Student: The target is the probable cyclase otaY from Aspergillus niger: MDLKSRAETFLTTIVNRRETASIEHYLHPDAQFKHNDLPSMSTAELLAFWPQVLDESPDFRVQILATIAEGLRVWVYSRVEGRLGKGVMDDVHMLEFDGNGLLIRSRGIQREVVEEMEK

The starting nanobody, numbered sequentially along its chain, is: QVQLVETGGGLVQPGGSLRLSCTASGFTFSNSYEHWVRQAPGKGLEWLSGIIQAENTTFYADSVKGRFTISRDNAKNTLYLQMNSLQPDDTAVYFCAKRVTTSDDGYEEYWGQGTQVTVSS

Structure prediction before any mutation:
């Protein structure tokens, strides 16, 4: 199973294609999801959280910049735009899959990009 | 020591409304996550709604979206669940819970004792 492609597809399917109904097919029921300093969320909480974020942010999109995989772990570096109340963000999702290709753990680290115009 | 106490449960007719309250005492942590969970007779735990104070974000399970509203009064350190359009299958013990990040990757979760909600004609 190509976990690199699976991780990239997971993120783009949720955000760019807004196919939130398919999210549960990627997730282990006992998974844990941590973002920045927030307490971990369960699968049920994440399935409620993502649709809310997308509904509030119609222009929200992700551009995959780099992906590195080793064993069952995949780190996806991406640029995120269009989230309501946020600027352009650099995001790293550090994903861990089980042997069946279900996401069992993830940690996201996100920071706002402060970019000057390049000439 | 953190303690959570739920109030506001009771007997209500179908279509009715109740507001549950959950008052916390003890030290309040930043970056906490608070949520409501229920357990119907003979069933497992069902997560209903969460609020992330630091992100000003609320979110809901599909089964209660549009009928239930989670909110918070920071001055009173109290979490609320406004429940409208109650039906008999909403009958359950309702628990509030607060999840606080510990050092490293762990968390601690504090639970109230639960409050009974019964929806019956």
């Amino acid at each position: 199973m190509d976990l690199k492609s699976r991780a990239e597809t997971f993120l783009t399917t949720i955000v760019n294609r807004r196919e939130t109904a398919s999210i549960e097919h990627y997730l282990h029921p006992d998974a844990q999801f941590k973002h920045n300093d927030l307490p971990s969320m369960s699968t049920a909480e994440l399935l409620a959280f993502w649709p809310q974020v997308l509904d509030e942010s119609p222009d929200f999109r992700v551009q995959i910049l780099a992906t590195i995989a080793e064993g069952l772990r995949v780190w996806v570096y991406s640029r995120v735009e269009g989230r309501l109340g946020k600027g352009v963000m650099d995001d790293v999702h550090m994903l861990e899959f089980d042997g069946n290709g279900l996401l069992i753990r993830s940690r996201g680290i996100q920071r706002e990009v402060v970019e000057e115009m390049e000439k | 020591q953190v303690q959570l106490v739920e109030t506001g449960g009771g007997l209500v007719q179908p279509g009715g409304s109740l507001r549950l309250s959950c008052t916390a005492s003890g030290f309040t942590f930043s970056n906490s996550y608070e949520h409501w969970v229920r357990q119907a007779p003979g069933k497992g735990l069902e997560w209903l709604s969460g609020i992330i104070q630091a992100e000003n974000t609320t979110f809901y399970a599909d089964s209660v979206k549009g009928r239930f509203t989670i909110s918070r009064d920071n001055a009173k350190n109290t979490l609320y669940l406004q429940m409208n359009s109650l039906q008999p299958d909403d009958t359950a013990v309702y628990f509030c819970a607060k999840r606080v990040t510990t050092s490293d990757d762990g968390y601690e979760e504090y639970w109230g004792q639960g409050t009974q909600v019964t929806v019956s004609s």

Tutor: The structures and binding effects described here may be plausible, but all are computed rather than measured.

Student: The first trial is T58->S in the binder's CDR2, where the threonine only grazes target Q52. What happens?

Tutor: The modelled interface improves, and the S58 variant becomes the parent sequence. Serine grazes Q52 just as lightly, and binder I52 loses its contact with target M41, so the contacts don't explain the gain.

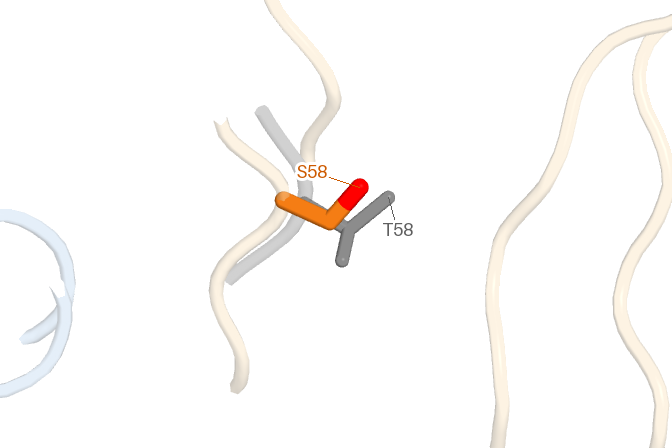
T58->S is shown with the old side chain gray and the new one orange; target residues, blue in close-ups, are too distant to appear here. Here and below, any dashes link polar atoms that lie close in one sampled model; a bond that most other predictions lack is treated as absent in the text.

Student: In CDR3, T101 hydrogen-bonds to the backbone of target D37. What does T101->F do?

Tutor: The modelled interface deteriorates sharply, so T101 stays. The binder can no longer be placed reliably, which leaves no new contacts to trust. Phenylalanine cannot make that hydrogen bond, and its ring is probably too bulky to fit against this target loop.

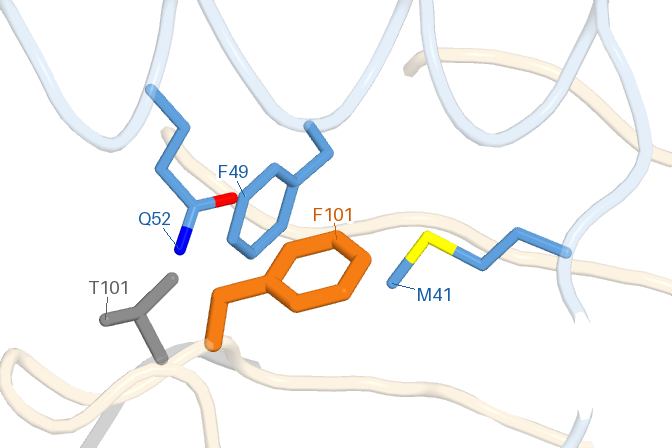
T101->F is shown with the old binder laid onto the new pose, alongside target M41, F49 and Q52.

Student: T57 in CDR2 rests against target F49. How about T57->I?

Tutor: This improves the modelled interface, and I57 joins the parent sequence. Isoleucine keeps F49 and also reaches target Q52 and V53, while binder I52 gains a contact with F49. A larger, nonpolar side chain probably suits this mostly hydrophobic face of the target helix.

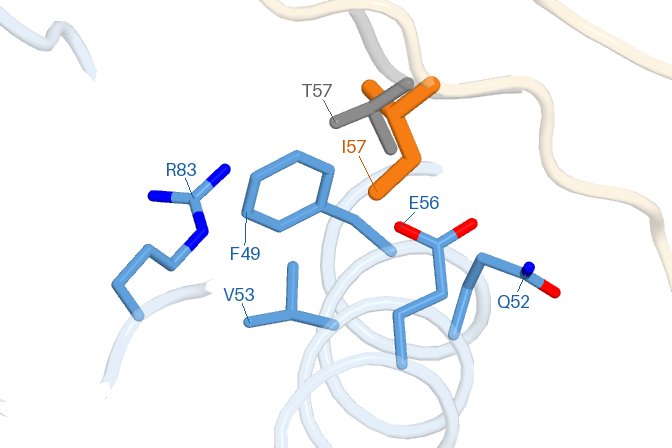
T57->I is shown with target F49, Q52, V53, E56 and R83.

Student: Binder S58 makes only glancing contact with target Q52. What comes of S58->N?

Tutor: The modelled interface is essentially unchanged, and serine stays. Asparagine hardly engages Q52 either. A salt bridge appears between binder D105 and target R105, without a net benefit.

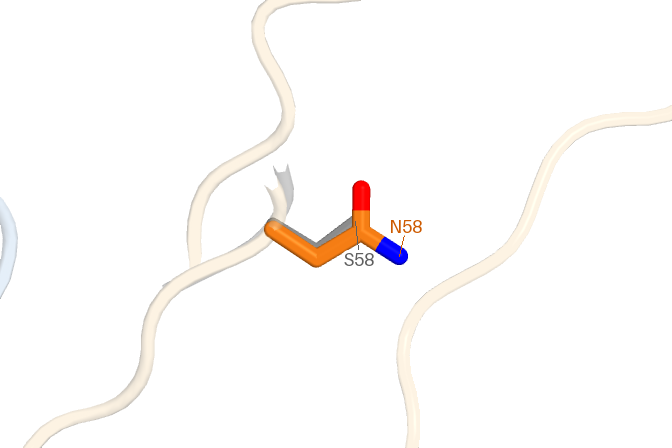
S58->N is shown with no target residue near enough to draw.

Student: Y107 in CDR3 brushes target Q32, P39 and S40. What about Y107->L?

Tutor: The modelled interface holds steady, so the substitution is not kept. Leucine settles against P39, while binder T101 loses its hydrogen bond to the backbone of target D37. The gain and loss may offset each other.

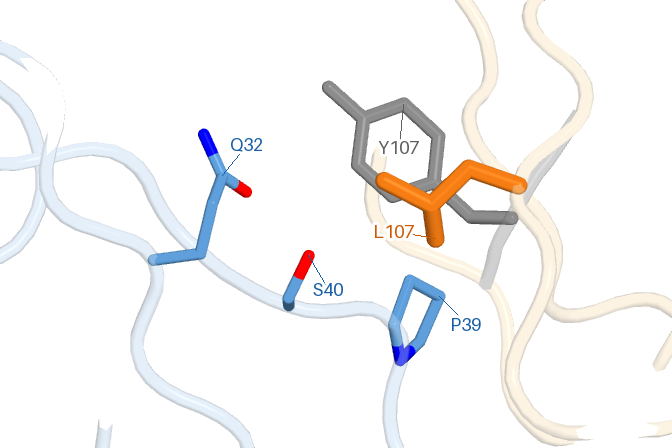
Y107->L is shown beside target Q32, P39 and S40.

Student: Binder I57 lies against target F49, Q52 and V53. How does I57->V fare?

Tutor: The modelled interface deteriorates, and the parent sequence keeps isoleucine. Valine holds F49 and V53 but, being one carbon shorter, loses Q52. That reduced coverage is the likely cost, even though binder E55 gains a backbone hydrogen bond to target R83 and binder Y107 leans on target P39.

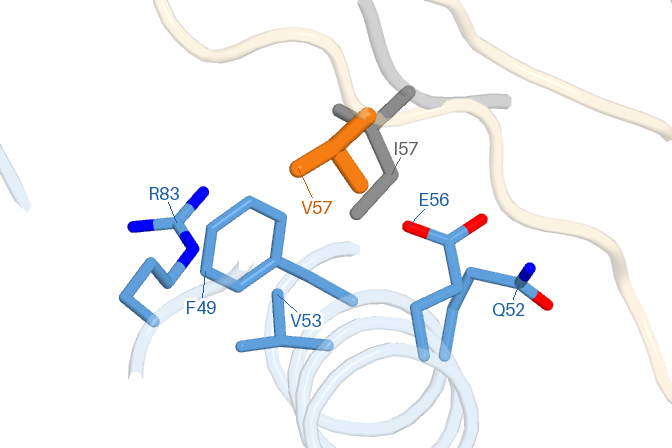
I57->V is shown with target F49, Q52, V53, E56 and R83.

Student: Its CDR2 neighbour N56 just skims target E56. What follows from N56->V?

Tutor: There is no real change in the modelled interface, and N56 remains. Valine finds no consistent partner, and binder E55 stops packing against target L38. Position 56 seems to contribute little with either side chain.

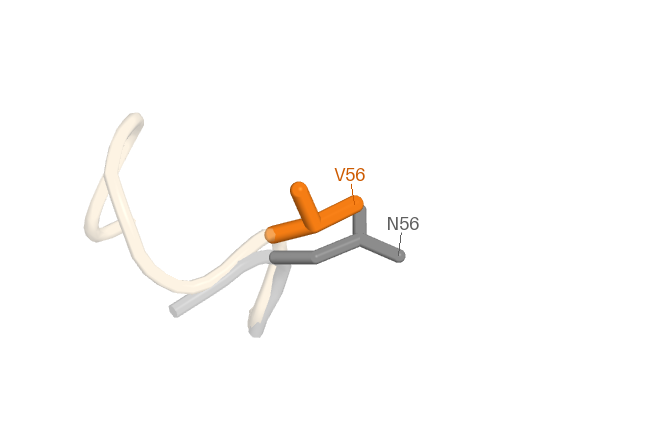
N56->V is shown with no target residue within drawing range.

Student: In CDR1, Y33 sits against target P39. What does Y33->L give?

Tutor: A comparable modelled interface, so tyrosine stays. Leucine only brushes target P39, M41 and E45. Elsewhere, binder K65 forms a salt bridge with target D55, and binder F59 loses target M41. The aromatic ring appears dispensable.

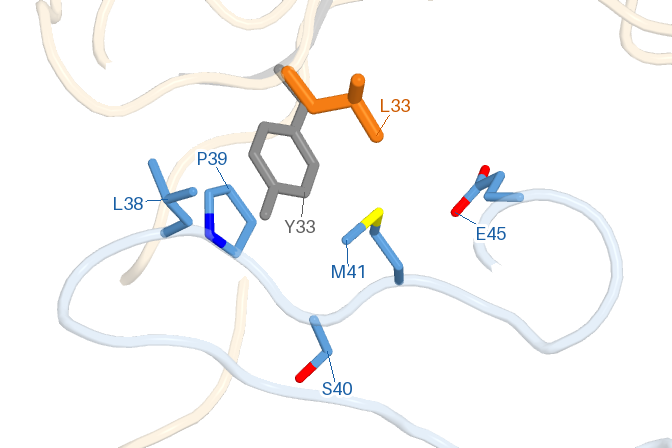
Y33->L is shown among target L38, P39, S40, M41 and E45.

Student: And Y107->A, which trims the binder tyrosine that lightly touches target Q32, P39 and S40?

Tutor: The modelled interface stays level, and the parent sequence is unchanged. Alanine grazes P39 and S40, binder I52 meets target M41, and binder K65 pairs with target D55. Since removing the whole ring costs nothing evident, the tyrosine is probably doing little.

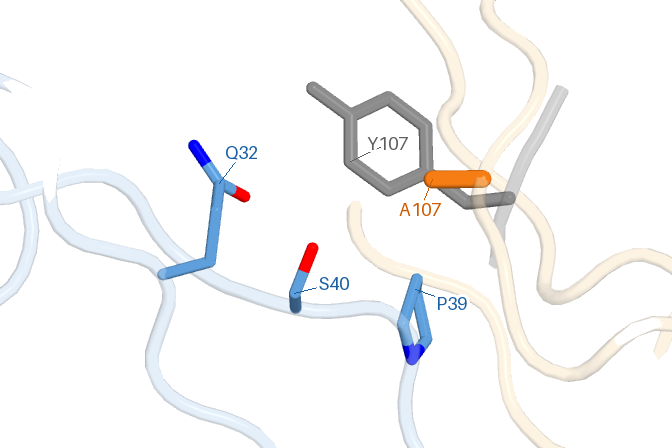
Y107->A is shown beside target Q32, P39 and S40.

Student: V100 in CDR3 scarcely reaches target P39. What happens with V100->Y?

Tutor: The modelled interface is much the same, so valine is retained. Despite its size, tyrosine still only skims P39, suggesting that the added bulk lies away from the target. Binder T101 gains hydrogen bonds to target K34 and the L38 backbone, and binder I52 gains target M41, while binder E55 loses L38.

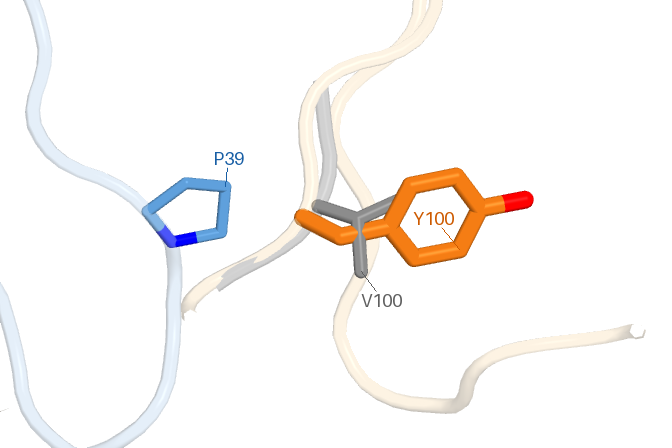
V100->Y is shown next to target P39.

Student: Y33->F takes the hydroxyl off the binder ring that rests on target P39. What is the result?

Tutor: It leaves the modelled interface about where it was and is not carried forward. Phenylalanine lies against target E45 instead, while binder I52 and F59 lose target F49 and M41, respectively. The hydroxyl does not seem to be needed.

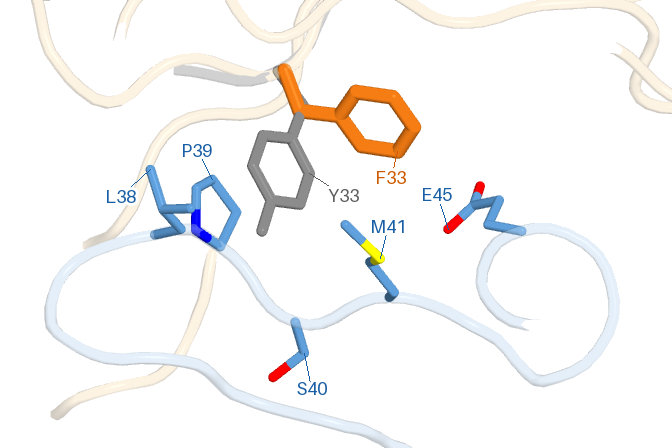
Y33->F is shown among target L38, P39, S40, M41 and E45.

Student: E55 in CDR2 contacts target L38 and forms salt bridges with target R83 and K86. What about E55->D?

Tutor: The modelled interface neither improves nor deteriorates, and glutamate stays. The shorter aspartate gives up L38 but keeps both salt bridges, and target M41 trades binder F59 for binder I52. The negative charge probably matters more here than the side chain's length.

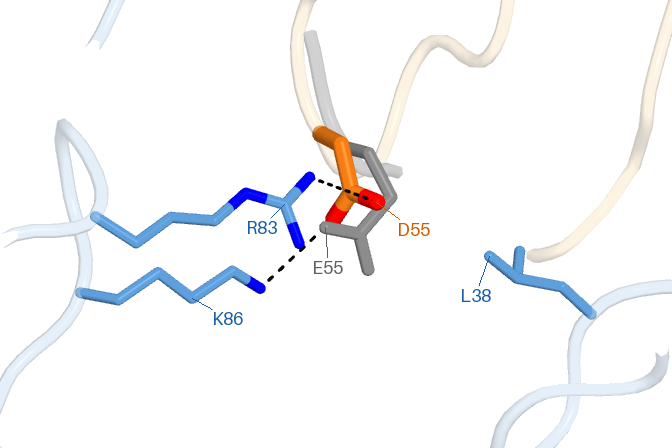
E55->D is shown with target L38, R83 and K86.

Student: Back at binder I57, which covers target F49, Q52 and V53, what does I57->P do?

Tutor: With proline the modelled interface deteriorates, so isoleucine stays. Proline touches all three and adds target E56, but the surrounding contacts shift. Binder I52 and E55 both lose target L38, and E55 loses its salt bridge to target R83. Binder I52, Q53 and E55 pick up packing with target M41, L38 and K86, respectively. Proline's constrained backbone may reshape CDR2 in a way those gains cannot repay.

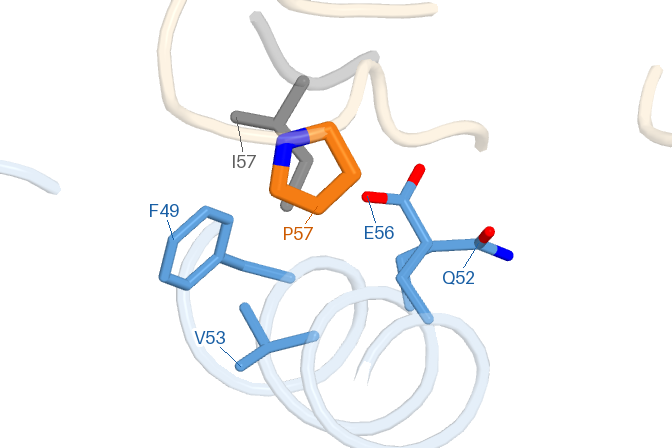
I57->P is shown against target F49, Q52, V53 and E56.

Student: How does S58->L turn out, given that the binder's serine hardly meets target Q52?

Tutor: The modelled interface deteriorates, and S58 is kept. Leucine engages Q52 no more than serine does, and binder I57 loses both target Q52 and V53. A bulky hydrophobic residue at 58 may disturb its neighbour's fit on the helix.

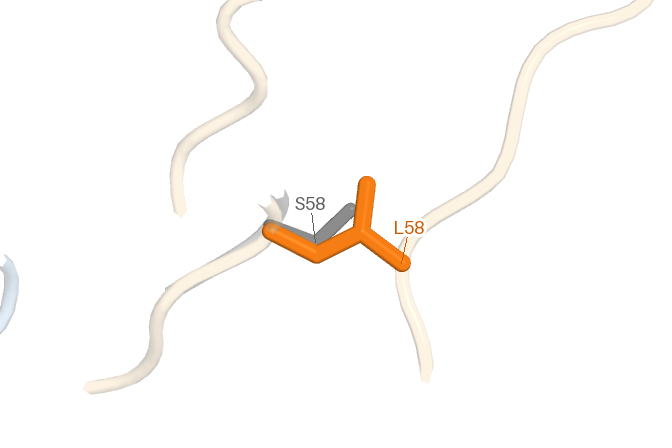
S58->L is shown with no target residue close enough to include.

Student: Binder T101 now packs against target P39 as well as hydrogen-bonding to the target's D37 backbone. What comes of T101->I?

Tutor: Little changes in the modelled interface, so threonine remains. Isoleucine lies along target D37, L38 and P39, while binder K65 pairs with target D55 and binder Y107 settles on P39. Packing seems to make up for the missing hydrogen bond, which suggests that phenylalanine's problem is size or shape.

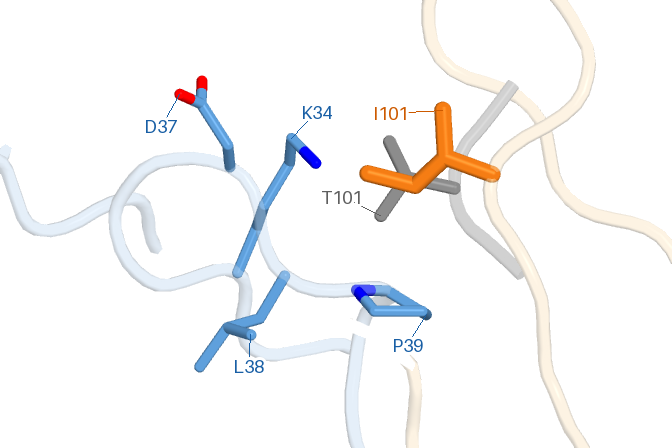
T101->I is shown with target K34, D37, L38 and P39.

Student: What about Y33->I, replacing the binder tyrosine that leans on target P39?

Tutor: The modelled interface improves slightly, and I33 enters the parent sequence. Isoleucine keeps the P39 contact and binder Y107 joins it there, although binder E55 loses target L38. Its branched shape may fit the proline a little better than tyrosine, leucine or phenylalanine, but the margin is small.

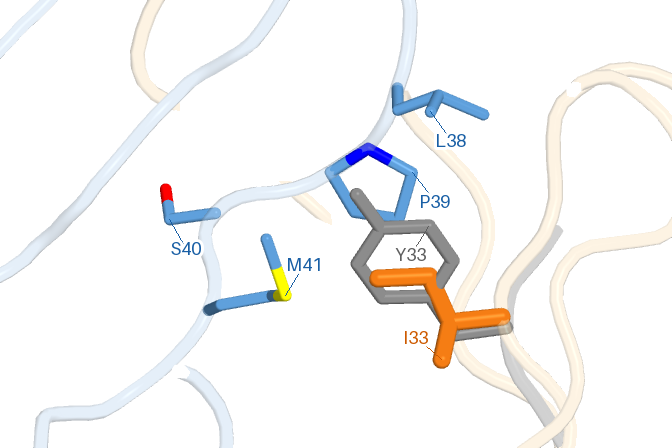
Y33->I is shown among target L38, P39, S40 and M41.

Student: So binder Y107 now rests on target P39. What does Y107->D do?

Tutor: The modelled interface improves, and D107 is carried forward. Aspartate retains P39, forms a salt bridge with target K34, and hydrogen-bonds to both the side chain and backbone of target S40. Binder T101 adds hydrogen bonds to K34 and the target's L38 backbone, and binder I33 reaches target M41. The carboxylate probably satisfies polar partners that tyrosine, leucine and alanine leave unused.

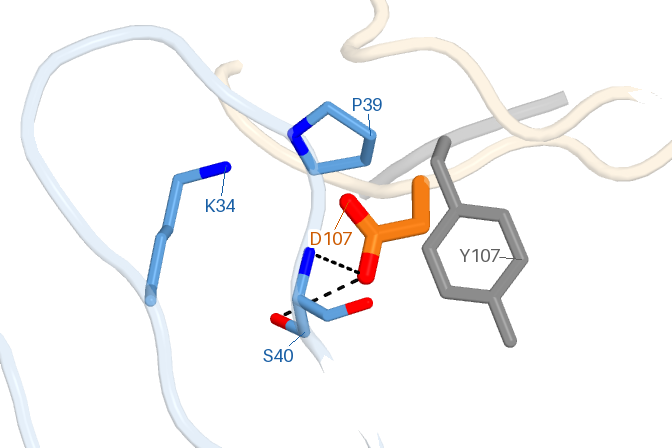
Y107->D is shown with target K34, P39 and S40.

Student: S58->T restores the binder's starting residue where serine grazes target Q52. How does it fare?

Tutor: The modelled interface is about the same, so S58 stays. Threonine also just grazes Q52. Binder D104 gains a salt bridge with target R107, while binder I33, T101 and D105 lose their respective links to target M41, the D37 backbone and the charge of K34. Serine's earlier advantage does not recur, so it may depend on the surrounding sequence.

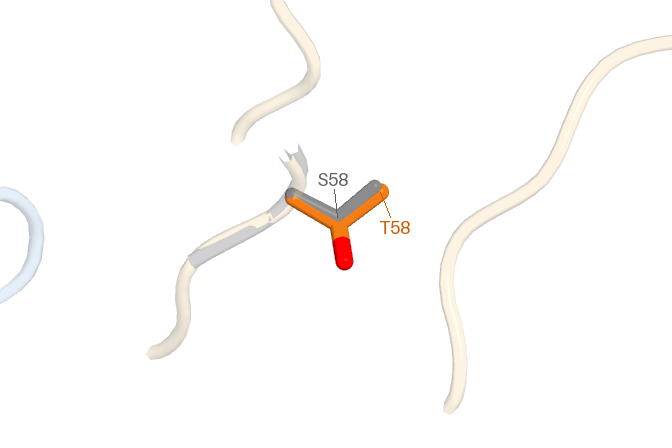
S58->T is shown with no target residue near enough to appear.

Student: Which design comes out best overall?

Tutor: The one combining Y33->I, T57->I, T58->S and Y107->D: QVQLVETGGGLVQPGGSLRLSCTASGFTFSNSIEHWVRQAPGKGLEWLSGIIQAENISFYADSVKGRFTISRDNAKNTLYLQMNSLQPDDTAVYFCAKRVTTSDDGDEEYWGQGTQVTVSS

Its modelled interface improves greatly on that of the starting design and is predicted with confidence.

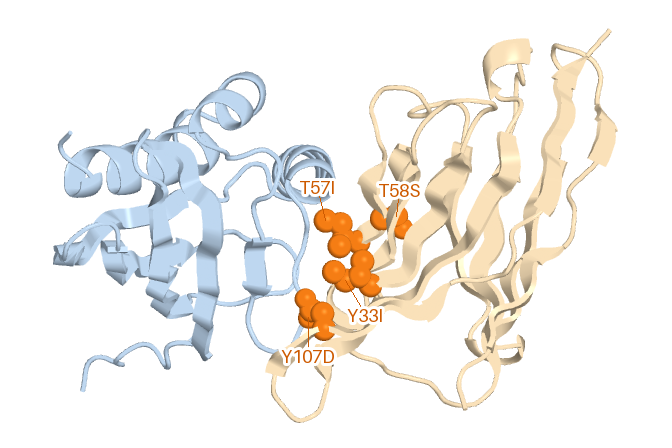
The whole final complex is shown with the target pale blue, the binder pale orange and the side chains that differ from the start as orange spheres.

Student: What does this target want from a binder?

Tutor: The predictions favor hydrophobic coverage of the target helix. Binder I57 covers target F49, Q52 and V53, binder W47 and F59 lie over target E45 and A48, and binder I52 spans target L38 and F49.

Around the neighbouring target loop, they favor compact side chains and matched polar groups. Binder D107 engages target K34 and S40, binder T101 bonds to the loop's backbone, and binder I33 offers a slight edge at target P39. Opposite charges complete the interface: either acidic residue at binder 55 meets target R83 and K86, while binder R99 pairs with target E45 and binder D105 with target K34. The roles of binder W47, I52, F59, R99 and D105 rest on modelled contacts alone, since no trial varies them.

On the binder, the predictions argue against a large ring at 101, a shorter side chain or proline at 57, and leucine at 58, where a small polar residue is the safer choice.